The target is a C2H2-type domain-containing protein from Nitrososphaerota.

Target sequence: MELIRIRLNWRENATRLAAKLMERLAPLAIMPVIKHSEIVLDDTSAAEKPQLNQLYNLIPTLLRESGISYRSIRVFRDRIEVDDRKPARLSAEPELFICPHCGFVTPYEEEYWNHVKIHYIGF

Starting nanobody sequence: EVQLVESGGGQVETGGSLRLSCQASGSTSSILNMAWFRQRPGKEREFVATISIGNGYTTYGSSVKGRFTISRDNAKSTVYLQMNSLKPEDTAVYYCYALEKYGSSWGQGTQVTVSS

Structure prediction before any mutation:
Amino acid sequence: MELIRIRLNWRENATRLAAKLMERLAPLAIMPVIKHSEIVLDDTSAAEKPQLNQLYNLIPTLLRESGISYRSIRVFRDRIEVDDRKPARLSAEPELFICPHCGFVTPYEEEYWNHVKIHYIGF
Amino acid sequence: EVQLVESGGGQVETGGSLRLSCQASGSTSSILNMAWFRQRPGKEREFVATISIGNGYTTYGSSVKGRFTISRDNAKSTVYLQMNSLKPEDTAVYYCYALEKYGSSWGQGTQVTVSS
């Protein structure tokens, strides 16, 4: 049994793409799993296995929706390779962490998690 | 690593309602999407609903659309499945699933039984 893989250069881009793939593929019981910068499509529960050509046609749309810049998409026997560019967040601007419960904003992930724990007091 | 615990299953009459909960613990900041699946004895797991944690986008299986609603409470790291207008066909073990940055996790399941 050989699972289809989608390989990217950047983990942050793989994370963004996998979330979009989940939205589209979970209804078919095809579950993306992220391994570093590669997305493995777990189809063990799927009635039909994913097809490389259908994924090749879908992925450009999802890359655009995810804001992922790329040079090319190539299909191999058992995988699709995206030649994605470095995410703008890693190269251009500091990232802001926004608490979804109260709107607290910080550029520091450690401060974000220390703040978010306030919403979980009582566990 | 993320642990998922489902609750809220039980027995209800046809036409009734139940609300399932799935509480995530551990590295919950790594969760990208959460979903509900269900499985009848001897059958494959069937997709029920999914929610994207970042933007709240939801998708439903055709057999439950209009009857079930997935929602989230990020403060509690919890996802809910509100099940209305239940039918005997909805009888199954319901599983919570999380897609994470570095893997995925399944819950242990909670039984829902809809009596005719």

All structures and binding changes here are computed rather than measured, and reflect how a predictive model judges each variant's interface.

What does A35F do in the nanobody's CDR1, with residues numbered sequentially along each chain? It is expected to hurt badly. The alanine only grazes the target's M22, and with phenylalanine in its place the nanobody can no longer be placed reliably on the target. There is probably too little room for a ring. The starting design remains the parent, the best design so far and the one on which the next substitution is made.

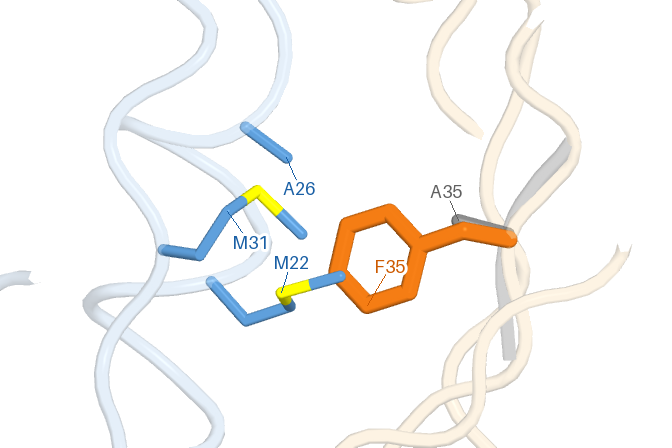
A35F laid onto the parent's pose near target M22, A26 and M31, with the old side chain in gray, the new one in orange and target residues in blue. These views use one predicted model apiece and draw its polar contacts as dashes; the text follows the consensus of the predictions, so the two can differ.

How does N33H, also in CDR1, fare? The modelled interaction gets much weaker. The parent's N33 hydrogen-bonds to the backbone of target A19 and rests against A19 and M22 on a helix. Histidine can donate a hydrogen bond too, but it is larger, and in this sequence it yields no dependable complex. N33 stays.

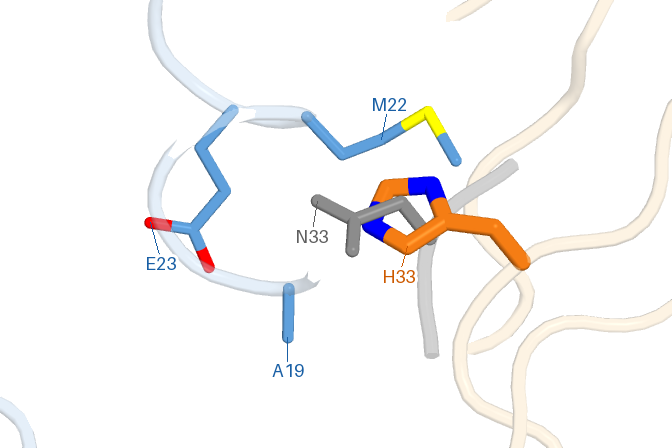
N33H beside target residues A19, M22 and E23.

What about S104D, which puts a negative charge in CDR3? This variant is expected to be a far weaker binder. The serine just brushes target V33, while the aspartate version has no convincing bound arrangement. A carboxylate may be a poor neighbor for valine, though so light a contact hardly explains so large a loss.

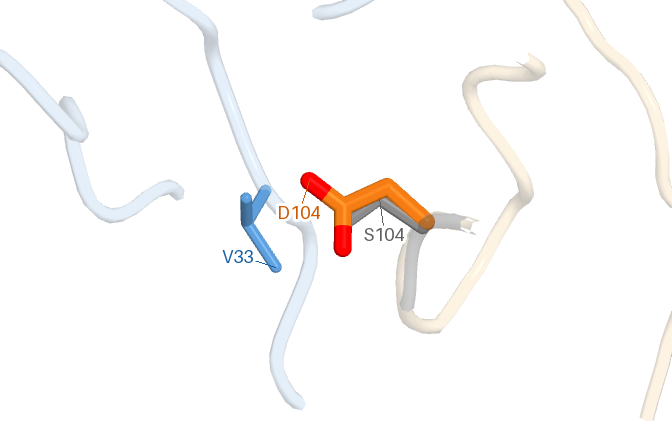
S104D laid onto the parent's pose, next to target V33.

Does it matter if L99I swaps a CDR3 leucine for its isomer? Yes, it is expected to hurt a great deal. L99 nestles among target A18, M22 and P32, a nonpolar patch where helix meets strand, and with isoleucine the prediction becomes unreliable. Isoleucine is just as greasy but branches closer to the backbone, which suggests that shape matters here.

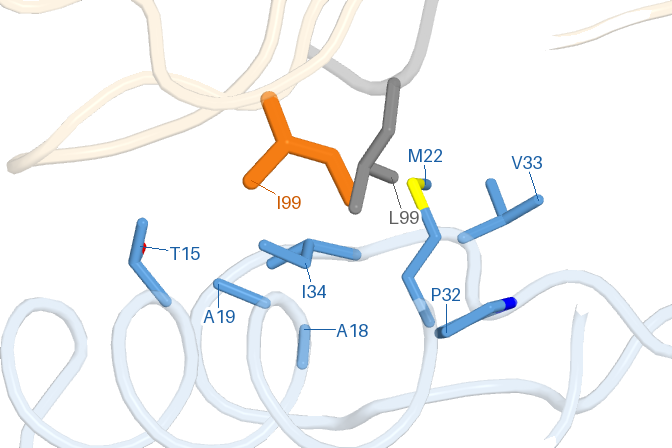
L99I among target residues including A18, M22 and P32.

What happens with S52D in CDR2? The modelled interaction gets stronger. S52 hydrogen-bonds to target E23, whereas D52 puts a negative charge close to that negative glutamate, and the nanobody's N33 also loses its hydrogen bond to the backbone of target A19. Both changes look unfavorable, so the contacts do not explain the gain. The S52D variant becomes the parent.

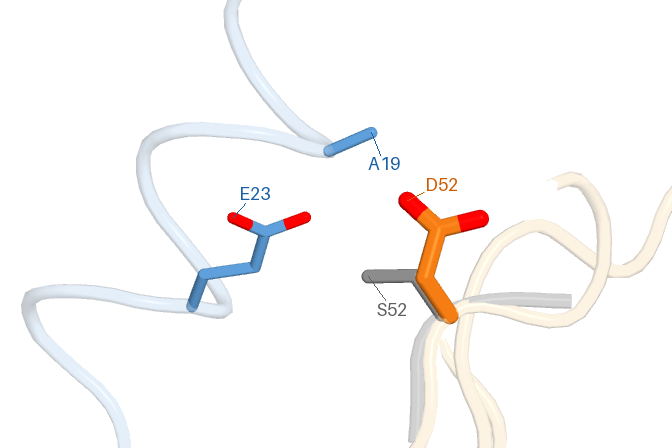
S52D with target residues A19 and E23.

How does the same position respond to D52Y? The result is expected to be a much weaker binder. Tyrosine removes the like-charge pairing with target E23, yet no trustworthy complex emerges. Serine and aspartate are both short, so a large ring may simply not fit against this side of the helix. D52 is kept.

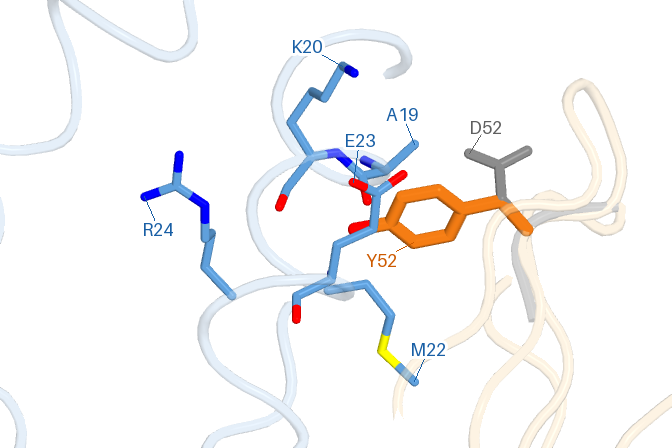
D52Y laid onto the parent's pose, near target A19, K20, M22, E23 and R24.

What does an aromatic ring do in CDR3, as L99F? It makes the modelled interaction far weaker. Leucine's fit against target A18, M22 and P32 gives way to an uncertain placement of the whole nanobody. As with isoleucine, being hydrophobic does not seem to be enough for this patch.

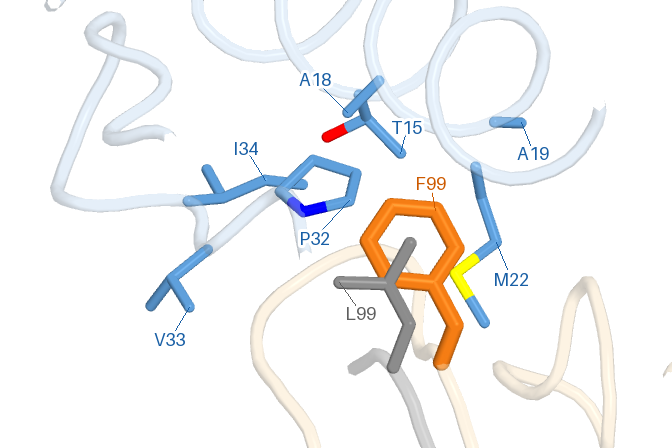
L99F facing target A18, M22, P32 and their neighbors.

Does L99I behave differently now that the parent carries D52? No, it is again expected to hurt severely. Leucine still lies against target A18, M22 and P32 in this parent, and isoleucine again leaves the binding mode unresolved. The CDR2 change does nothing evident to relax that preference.

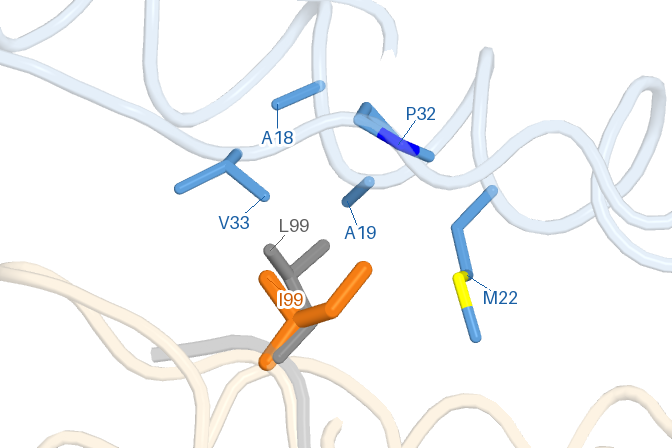
L99I laid onto the parent's pose, with target A18, A19, M22, P32 and V33.

And what of N33H on the parent with D52? This time it is expected to help greatly. In this parent N33 only leans on target M22, while H33 lies against both A19 and M22 and restores the hydrogen bond to the A19 backbone. CDR3 gains contacts as well: Y102 hydrogen-bonds to target R11, and G103 forms a backbone-to-backbone hydrogen bond with target I34.

The only difference from the earlier N33H variant is S52D, so the predicted value of histidine depends on position 52. Perhaps the aspartate helps orient the ring, though that is an inference. The parent is now N33H/S52D.

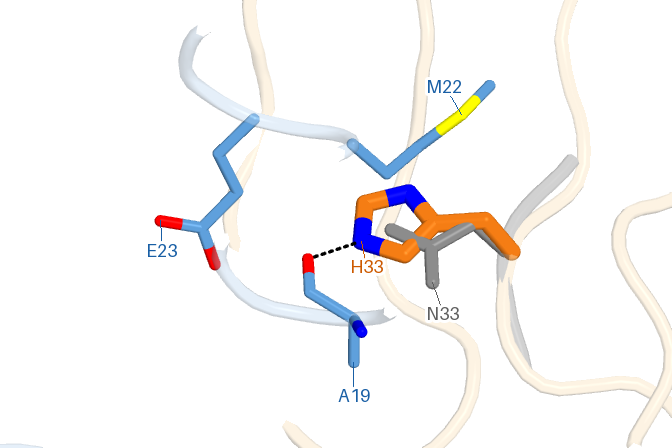
N33H shown with A19, M22 and E23 of the target.

What comes of removing a CDR3 hydroxyl with Y102F? Predicted binding is about unchanged. Tyrosine both presses against target R11 and hydrogen-bonds to it, and phenylalanine keeps only the packing. That hydrogen bond therefore seems to contribute little. With no clear gain from this step, the parent retains Y102.

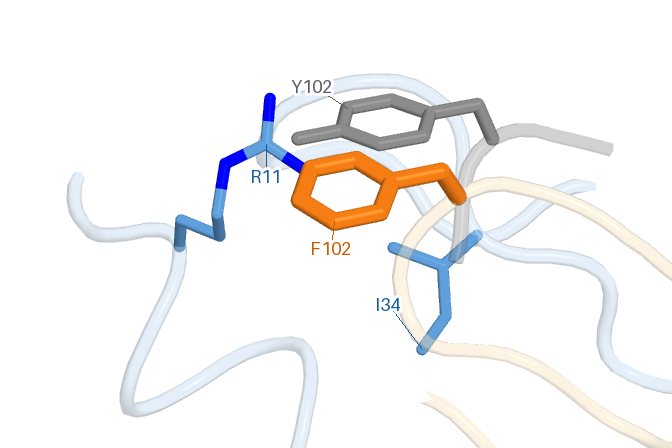
Y102F near target residues R11 and I34.

How does L99F fare with both H33 and D52 in place? It is still expected to give a far weaker binder. The parent's leucine keeps its contacts with target A18, M22 and P32, and the phenylalanine variant again finds no reliable seat. The ring is probably the wrong size or shape for this spot in either background.

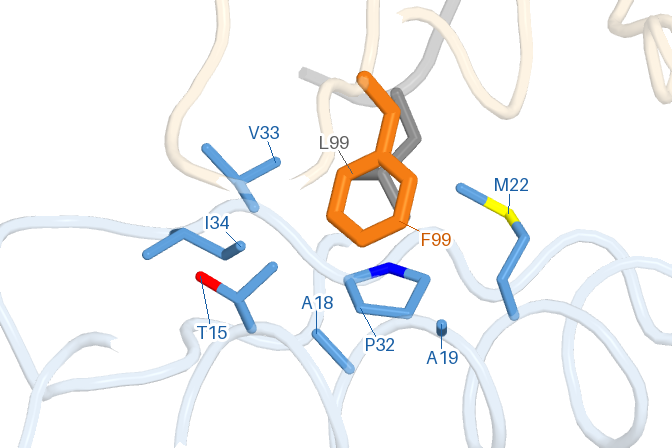
L99F surrounded by target residues including A18, M22 and P32.

What if A35W brings tryptophan into CDR1? The modelled interaction weakens sharply. Alanine makes only glancing contact with target M22, and tryptophan, like phenylalanine before it, leaves no credible complex. A residue that hardly contacts the target does not necessarily have free space around it, and here smallness may be what counts.

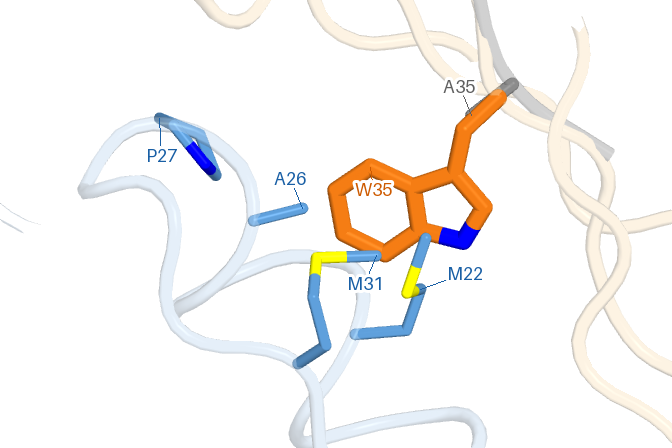
A35W laid onto the parent's pose, near target M22, A26, P27 and M31.

What is the effect of trimming a methyl group from CDR2 with T59S? The substitution is expected to hurt a lot. In this parent T59 lightly touches target E23 and P27, and serine keeps only a faint contact with P27. That difference is too small to account for the outcome. Threonine's branch may help hold the nanobody's local shape, and T59 stays.

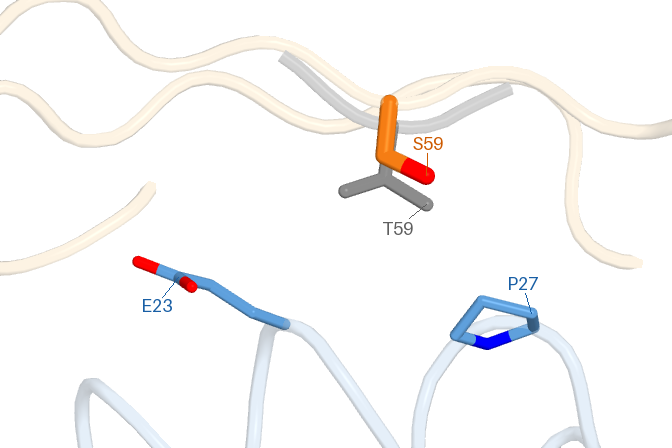
T59S alongside target E23 and P27.

How does S104F play out in CDR3? It is expected to make a weaker binder. Phenylalanine sits firmly against target V33, which serine merely skims, but two hydrogen bonds disappear: nanobody Y102 to target R11, and the backbone link from nanobody G103 to target I34. The ring probably gains its contact at the cost of disturbing the loop.

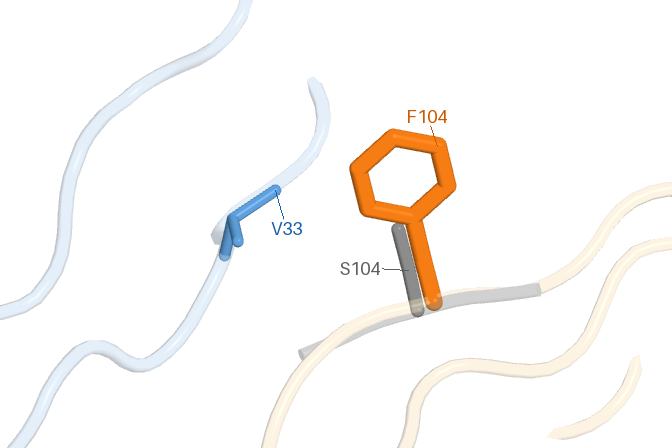
S104F next to target V33.

What about a positive charge there, with S104K? The modelled interaction gets much weaker. Serine's slight touch on target V33 is replaced by a complex too uncertain to interpret. Since aspartate and lysine fare alike, the sign of the charge is unlikely to be the issue.

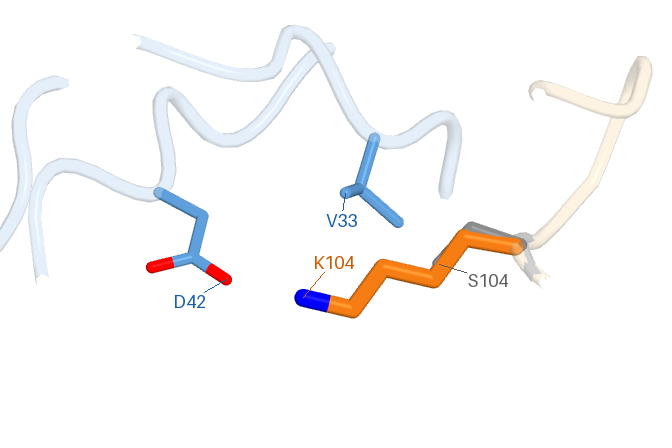
S104K laid onto the parent's pose, with target V33 and D42.

And a polar ring, with S104H? This too is expected to hurt heavily. Histidine makes fuller contact with target V33 than serine does, but the nanobody shifts on the target. Aspartate, phenylalanine, lysine and histidine differ widely in chemistry and are all larger than serine, so the simplest reading is that position 104 needs to stay small.

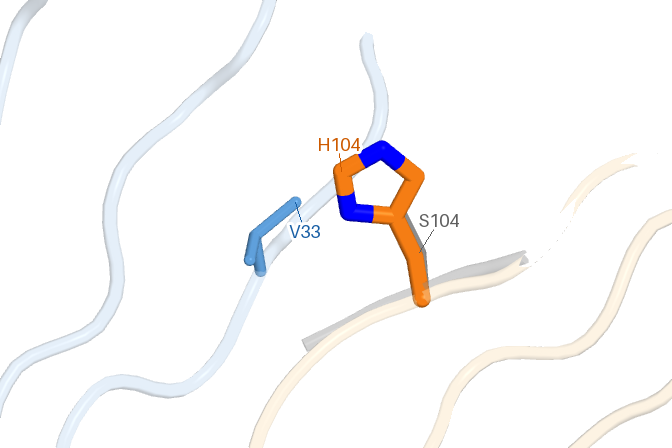
S104H near target V33, with the parent laid onto the new pose.

What happens when Y102E trades a CDR3 ring for an acid? The variant is expected to be a stronger binder. Tyrosine's packing and hydrogen bond with target R11 are gone, and the glutamate instead lies along target K35 and hydrogen-bonds to the backbone of target H36. Its negative charge plausibly suits the lysine, and the new contacts may secure the loop beside the bond between nanobody G103 and target I34. The parent becomes N33H/S52D/Y102E.

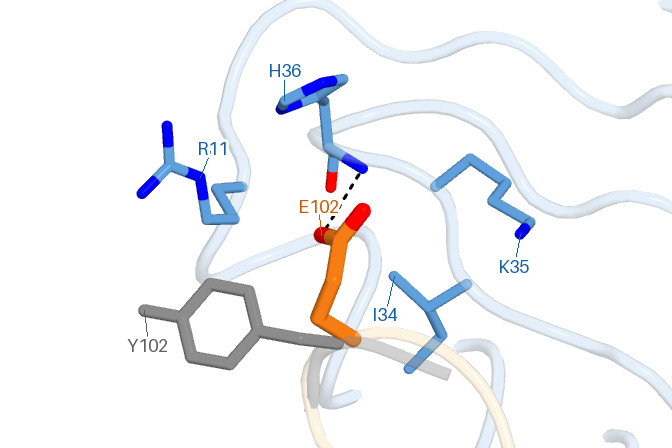
Y102E with target residues R11, I34, K35 and H36.

How does another CDR3 tyrosine take to substitution, in Y97L? Predicted binding gets far weaker. Y97 spans two target methionines, M22 and M31, whereas leucine reaches only M31 and the nanobody settles in a different position. Aromatic rings pair well with methionine, and this one probably provides the reach to bridge helix and strand.

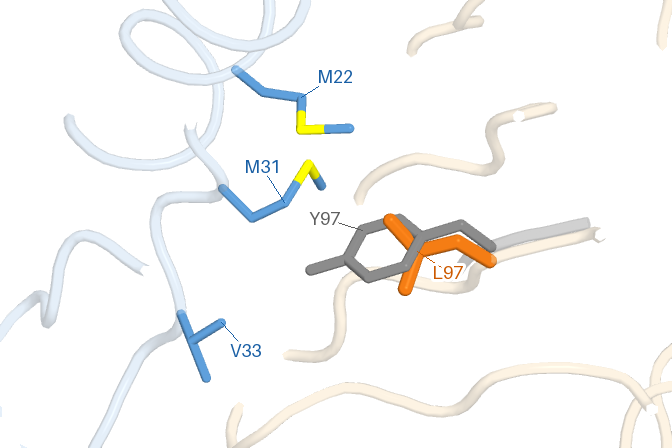
Y97L near target M22, M31 and V33.

What does Y57H change in CDR2? The modelled interaction stays much the same. Tyrosine rests against target E23, and histidine keeps that contact while adding a hydrogen bond to it. Such a bond may do little more than replace one with water. The substitution is not carried forward.

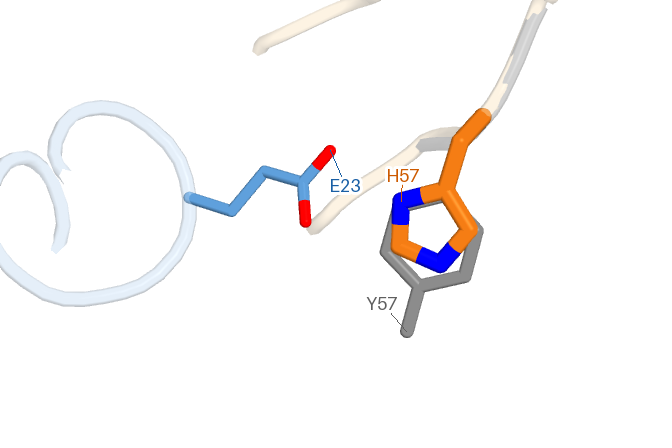
Y57H beside target E23.

The best design overall is N33H/S52D/Y102E, which is expected to be a far stronger binder than the starting nanobody.

Its sequence: EVQLVESGGGQVETGGSLRLSCQASGSTSSILHMAWFRQRPGKEREFVATIDIGNGYTTYGSSVKGRFTISRDNAKSTVYLQMNSLKPEDTAVYYCYALEKEGSSWGQGTQVTVSS

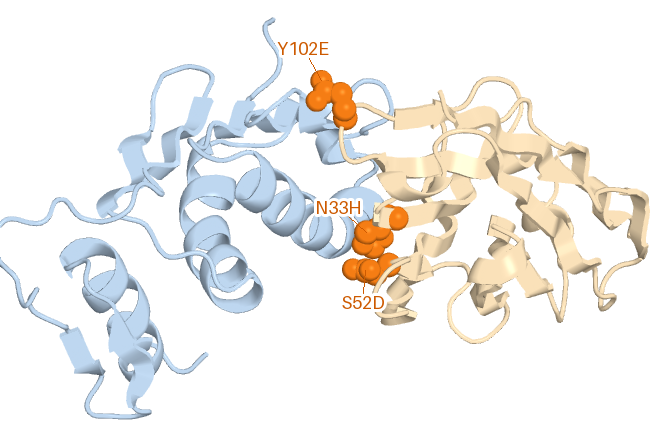
The whole final complex, with the target in pale blue, the nanobody in pale orange and the side chains that differ from the start as orange spheres.

The predictions favor a binder that covers the target's nonpolar surface around M22 with closely fitting side chains. That means leucine at 99 against target A18, M22 and P32, and tyrosine at 97 across target M22 and M31. The framework joins in, with F37 on target A29 and M31 and F47 on target A26 and P27, while L32 in CDR1 meets target T15. No step tests those three nanobody positions.

Around that core, the favored design hydrogen-bonds to the target's backbone: H33 to target A19, G103 to target I34, and E102 to target H36, with the glutamate also lying along target K35. Histidine at 33 is favored with aspartate at 52 and strongly disfavored with serine there, even though the aspartate sits close to target E23. By contrast, removing a hydrogen bond to target R11 or adding one to target E23 can leave predicted binding about where it was.

The predictions argue against large rings at binder positions 35 and 52, anything bulkier than serine at 104, isoleucine or phenylalanine at 99, leucine at 97 and serine at 59. Above all, they favor leaving the small, lightly contacting residues as they are, since every enlargement tried at 35 and 104 is expected to weaken binding.